# A nanobody against a bacterial plasmid stabilization protein

Our starting design was a nanobody that sat across the helices and strands of its target, a plasmid stabilization protein from bacteria.

The target: MKVKIDKSFEKDTKKVKDKKLLAKVADVIEQVQSSENNRGIKNLKKLKGSHNCYRIRVGEYRIGIIIEGEMVEFIRFLPRKNVYDQFP

The starting nanobody: QVQLVESGGGLVQAGGSLRLSCAASGFTISGYVMGWYRQAPGKQRELVAAIYLGFFTKYADFVEGRFTISRGNAKNTVYLQMNSLSVEDTAVYYCATSRFINDLNNPDYWGQGTQVTVSS

Structure prediction before any mutation:
């Protein structure tokens, strides 16, 4: 799938000092790039109430994404308790 | 208008160092994939290094730990620190950018290039 990164996602990841967690984020991005469709994306869940919004679980964090066809945009990287309130 | 301007190239002896700069205008480099590429005479243009998220980097195998890509967000600039240079590093070095991280082999915008010449 084609991946682009929103500047808000980059801003969120800059707040994180945990190098191992950031390495996991990089692994997720690569996994999404190599996936043909949504079914290939691990730990993916569709968010109710918002069109084309999904989250990917990474430990206690969630990656908020938008999926349109074969395009995936990484929007937010938030603690799990905050993703409902701040994503989209 | 998107524009990428490379600088810092020149003549250097083998074993020496250079620092390349790529000043971007017309867009903010945040959220983009920024890359350095090179083209030696008679060869195809090839990826040297790429950076996204400001910290996640990829390097070509031939770099072998000698080069470091980085970003100066305040100056909207991407750098390539090149150490332990050899004659085989002689090439025109280009800065390029892409909106999609998948497009490292076909960036959207290119700079005009800066010549790096390594003498023995």
């Amino acid at each position: 799938m084609k991946v682009k990164i929103d500047k808000s996602f980059e801003k969120d990841t800059k707040k994180v000092k945990d190098k191992k967690l950031l390495a996991k984020v990089a692994d997720v991005i690569e996994q999404v790039q190599s996936s043909e469709n949504n079914r290939g994306i691990k730990n993916l869940k569709k968010l109710k109430g918002s069109h084309n919004c999904y989250r990917i679980r990474v430990g206690e964090y969630r990656i908020g994404i938008i999926i349109e066809g074969e395009m995936v945009e990484f929007i937010r990287f938030l603690p799990r308790k905050n993703v409902y309130d701040q994503f989209p | 208008q998107v524009q990428l301007v490379e600088s810092g190239g020149g003549l250097v002896q083998a074993g020496g160092s250079l620092r390349l700069s790529c000043a971007a205008s017309g867009f903010t480099i945040s959220g983009y994939v920024m890359g350095w590429y090179r083209q030696a005479p008679g060869k195809q243009r090839e990826l040297v290094a790429a950076i996204y998220l400001g910290f996640f980097t990829k390097y070509a195998d031939f770099v072998e730990g000698r080069f470091t890509i980085s970003r100066g967000n305040a100056k909207n600039t991407v750098y390539l620190q090149m150490n332990s240079l050899s004659v085989e590093d002689t090439a025109v070095y280009y800065c390029a950018t892409s909106r999609f991280i998948n497009d490292l082999n076909n960036p959207d915008y290119w700079g005009q290039g800066t010549q790096v010449t390594v003498s023995s």

The structures and binding changes you will see all came from computer prediction, with nothing measured at the bench. Residues are numbered sequentially along each chain, without an antibody scheme.

In the binder's CDR1, S30 and the backbone of G31 hydrogen-bonded to target E10, which also formed a salt bridge with binder R71. CDR2 laid Y52, L53, F55 and F56 against the target's helices. CDR3, from R99 to D103, ran along the target's N-terminal strand. Each mutant was compared with the baseline, meaning the best design up to that point.

## CDR3 along the N-terminal strand

Following I101V, the binder was predicted to hold the target about as tightly as the baseline did. Valine kept the backbone hydrogen bond and packing with target V3, and traded target Q33 for I5. Elsewhere, binder F55 lost target T13 and binder F100 lost target V3. The starting design remained the baseline.

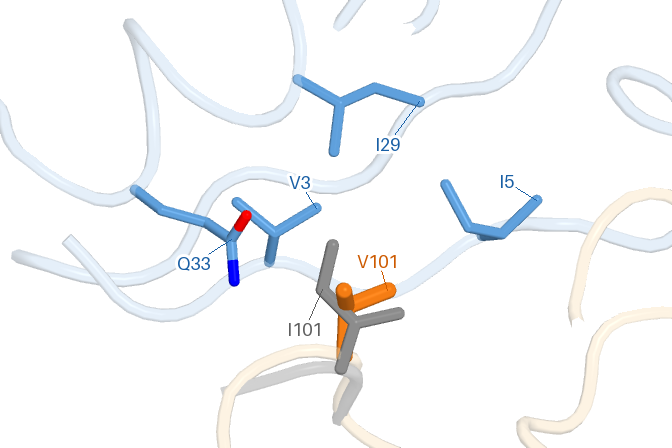
I101V is shown with the old side chain in gray, the new one in orange, and target V3, I5, I29 and Q33 in blue. Here and below, any dashes link polar atoms that lie close in one sampled model; the text goes by what most predictions agree on, which may be fewer bonds.

## CDR2 and CDR1 on the helices

With F56S, the binder was expected to bind worse, and the mutation was dropped. The phenylalanine had rested against target A26, whereas the serine mutant could not be placed with confidence. A small polar side chain was probably poor cover for that nonpolar spot.

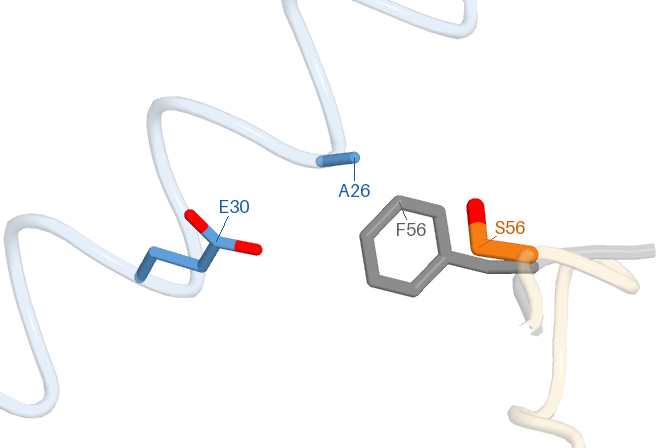
F56S is laid onto the earlier design's pose, beside target A26 and E30.

The Y52L mutant, modelled in complex with the target, was seemingly a stronger binder, and it became the baseline. Tyrosine had touched target I29, while leucine touched I5. Binder F56 also gained target I29 and E30, although binder F100 lost target V3. Perhaps the smaller aliphatic side chain let CDR2 settle more comfortably against these isoleucines.

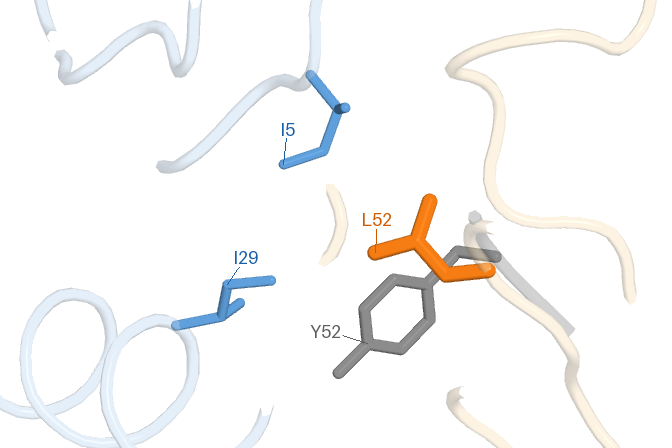
Y52L is shown with target I5 and I29.

After F55I, predicted binding was far weaker, so F55 stayed. Its ring had leaned on target L22, and with isoleucine no reliable arrangement of the complex emerged. Both side chains are hydrophobic, which suggests that the ring's reach or flat shape mattered too.

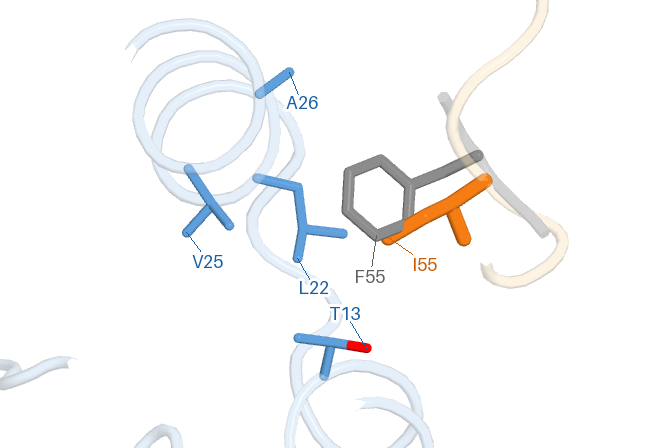
F55I is shown with target T13, L22, V25 and A26.

When G31D was made, the binder was expected to bind far worse, and glycine was kept. Its backbone had hydrogen-bonded to target E10, while the mutant's position on the target was uncertain. Aspartate would bring both bulk and a negative charge near that glutamate, and either could explain the loss.

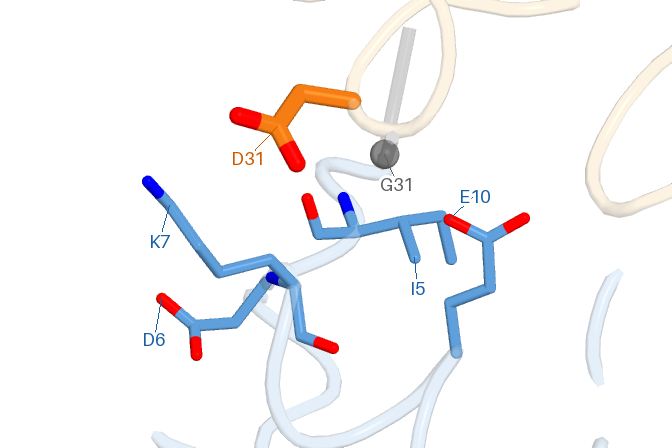
G31D is shown with target I5, D6, K7 and E10.

The L53N mutant looked a far weaker binder in the model and was set aside. Leucine had nestled against target F9 and E10, but asparagine gave no dependable complex. The two are similar in size, so the likely cost was putting a polar amide against the target's aromatic ring.

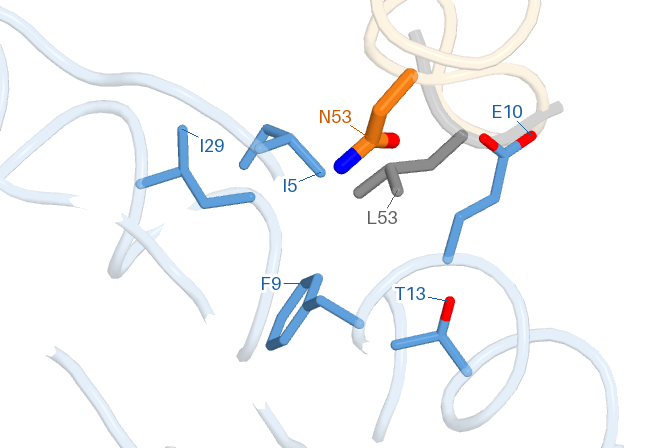
L53N is shown with target I5, F9, E10, T13 and I29.

## CDR3 at the target's N-terminus

Following N102R, the binder was predicted to bind far less tightly, and the baseline stood. Asparagine had hydrogen-bonded to the backbone of target M1 and V3 while touching K2 and Q33. The mutant could not be positioned reliably. Arginine was probably too long to reproduce those bonds, and its charge may have been unwelcome beside target K2.

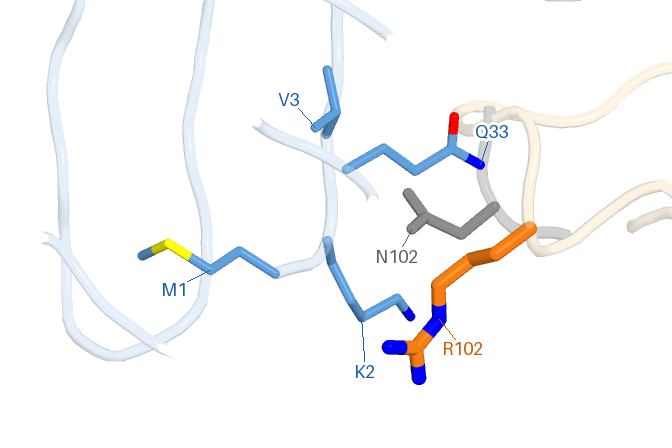
N102R is laid onto the earlier design's pose, near target M1, K2, V3 and Q33.

With N102A, expected binding was also far worse, again without a trustworthy placement, so N102 stayed. Alanine is small and uncharged, and its side chain cannot hydrogen-bond. Taken together, the two mutants pointed to asparagine's bonds with the target backbone as the likely missing ingredient.

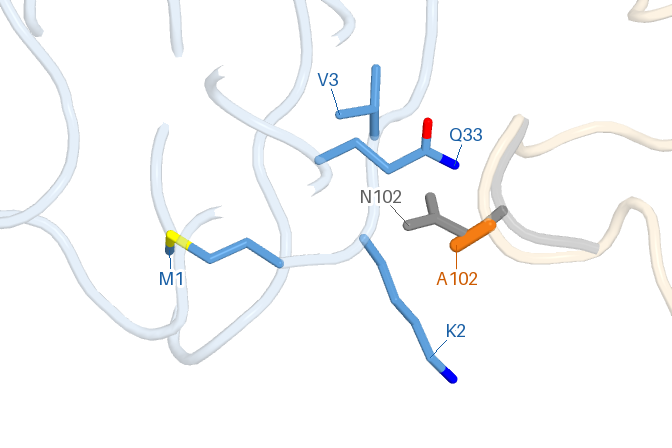
N102A is shown with target M1, K2, V3 and Q33.

## The centre and rim of the CDR2 patch

Modelled with the target, the F55P mutant appeared a far weaker binder and was discarded. Where phenylalanine had met target L22, proline left the binding geometry unresolved. Like isoleucine, it lacks the ring's reach, and it may also have distorted the loop's backbone.

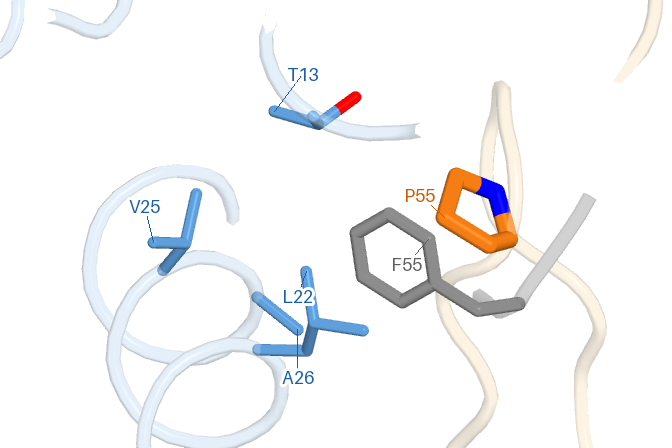
F55P is shown with target T13, L22, V25 and A26.

After K58A, the binder was predicted to bind about as tightly as the baseline. Lysine had only grazed target E30, and alanine made no lasting contact. Despite their opposite charges, the lysine and glutamate apparently contributed little as a pair. The baseline kept K58.

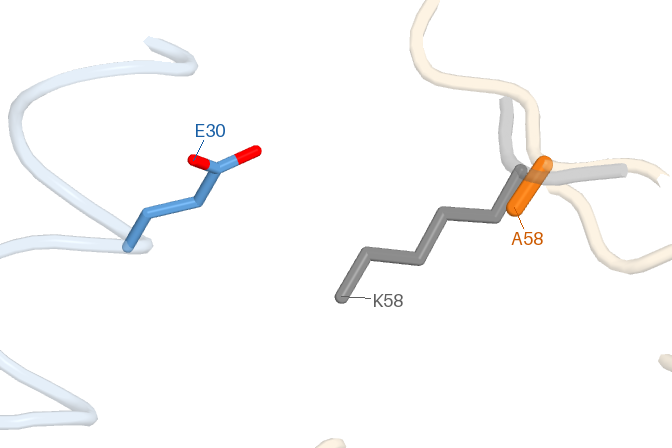
K58A is shown with target E30.

When L53F was made, the binder was expected to bind far worse, so leucine remained. Its fit against target F9 and E10 gave way to a complex too uncertain to interpret. Phenylalanine is nonpolar but bulkier, so alongside L53N, this suggested a site selective for both shape and hydrophobicity.

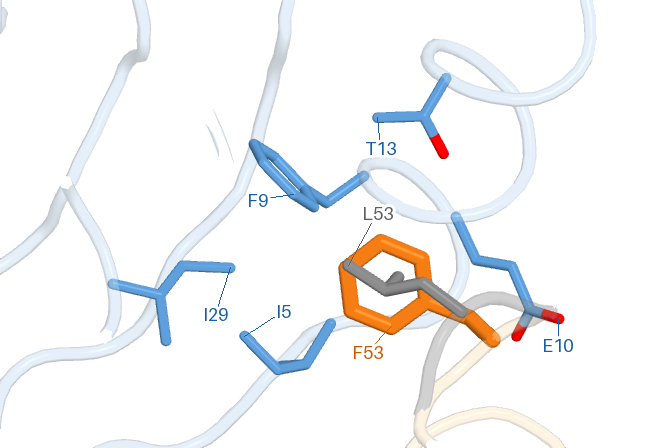
L53F is shown with target I5, F9, E10, T13 and I29.

## The backbone contacts of CDR3 and CDR1

The I101V mutant, now modelled on the Y52L background, was seemingly a stronger binder, and Y52L/I101V became the baseline. Valine preserved the backbone hydrogen bond and packing with target V3, and this time it reached target I5 without giving up Q33. That fuller fit may explain why a previously neutral mutation helped. The two backgrounds differed only at binder position 52, so the predicted value of a CDR3 residue depended on one in CDR2.

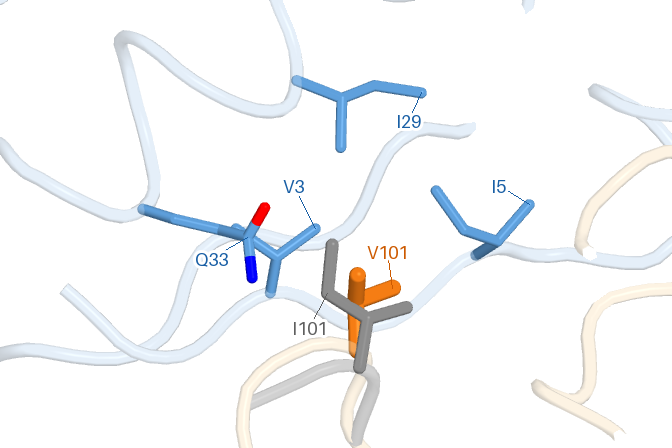
I101V is shown with target V3, I5, I29 and Q33.

Following G31D on this new baseline, predicted binding was again far weaker, and glycine stayed. Its backbone bond to target E10 could not be traced in the mutant, which had no convincing placement. Valine at binder position 101 evidently did not offset the suspected crowding or repulsion.

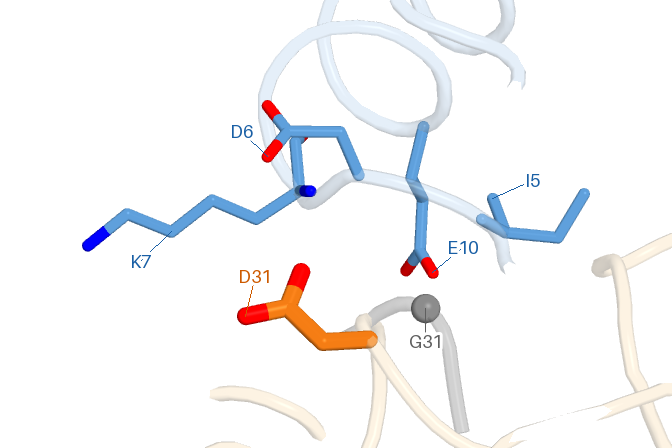
G31D is laid onto the earlier design's pose, near target I5, D6, K7 and E10.

## CDR2 near target A26 and I29

With F56I, the binder was expected to bind better, making Y52L/F56I/I101V the baseline. Phenylalanine had contacted target A26 and E30, while isoleucine retained only A26, so the contacts alone did not explain the gain. Given the serine result, one reading is that this spot preferred a substantial hydrophobic side chain but had no need of a ring.

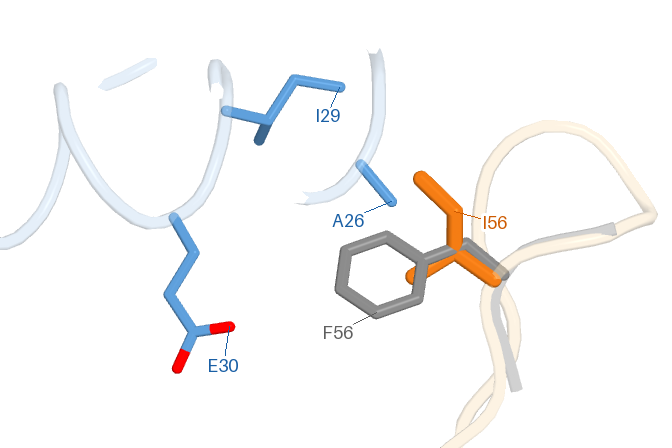
F56I is shown with target A26, I29 and E30.

The L52Y mutant, which restored the starting residue, seemed a weaker binder when modelled, and leucine was retained. In this baseline leucine touched target I29, whereas tyrosine touched both I5 and I29. Binder L53 also gained target I5, but binder N102 lost target Q33. Notice that the added contact did not help: the larger ring may have shifted the binder into a poorer overall fit.

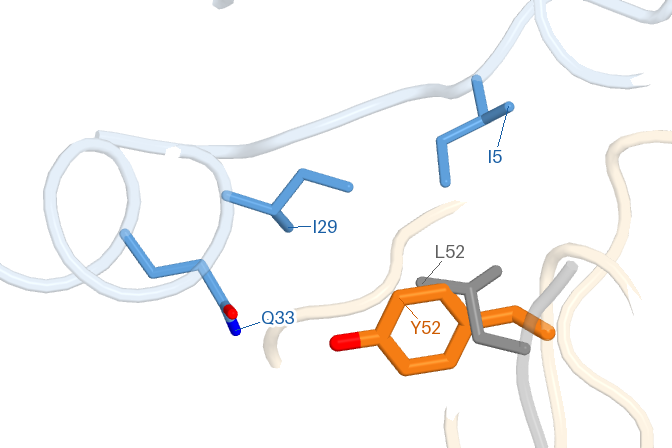
L52Y is shown with target I5, I29 and Q33.

## CDR3 on the face of the strands

After F100I, the binder was predicted to bind far less tightly, so F100 stayed. Its ring had lain across target K2, K4 and M71, and the isoleucine mutant found no well-defined position. A broad ring can cover methionine and the hydrocarbon stems of lysines, which a shorter, branched side chain probably could not span.

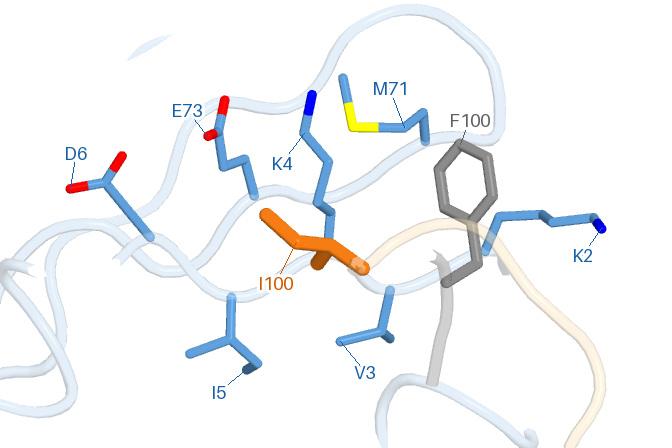
F100I is laid onto the earlier design's pose, with target residues including K2, K4 and M71.

## The interface as a whole

The best design overall was Y52L/F56I/I101V. It was predicted to bind far better than the start, with moderate confidence in the modelled interface.

Its sequence: QVQLVESGGGLVQAGGSLRLSCAASGFTISGYVMGWYRQAPGKQRELVAAILLGFITKYADFVEGRFTISRGNAKNTVYLQMNSLSVEDTAVYYCATSRFVNDLNNPDYWGQGTQVTVSS

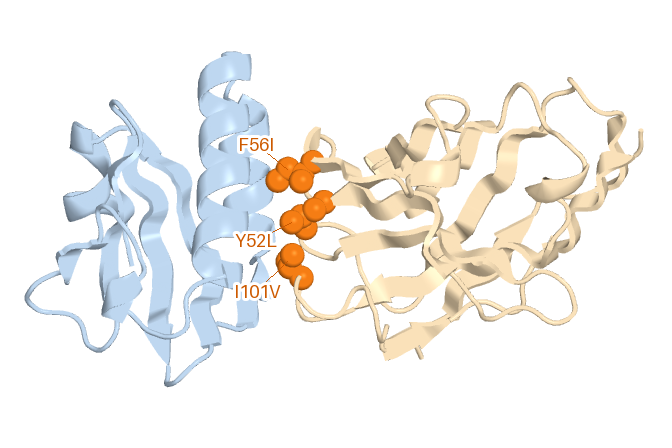
The final complex is shown with the target in pale blue, the binder in pale orange, and the side chains that differ from the start as orange spheres.

So what did this target want from a binder? Along its strands, the predictions favored an aromatic ring at binder position 100, valine at 101 once L52 was present, and asparagine at 102 to bond with the target backbone. Binder R99 against target K4 and the salt bridge from binder D103 to target K2 persisted, though neither position was mutated.

On the helices, the predictions favored hydrophobic side chains of particular shapes: leucine at binder positions 52 and 53, phenylalanine at 55 and isoleucine at 56. Beside target E10 they favored keeping binder G31, with the untested salt bridge from binder R71 nearby. Binder position 58 accepted either lysine or alanine.

The binder changes they argued against were aspartate at 31, polar residues at 53 or 56, aromatic rings at 52 or 53, removing the ring at 55 or 100, and giving up the asparagine at 102.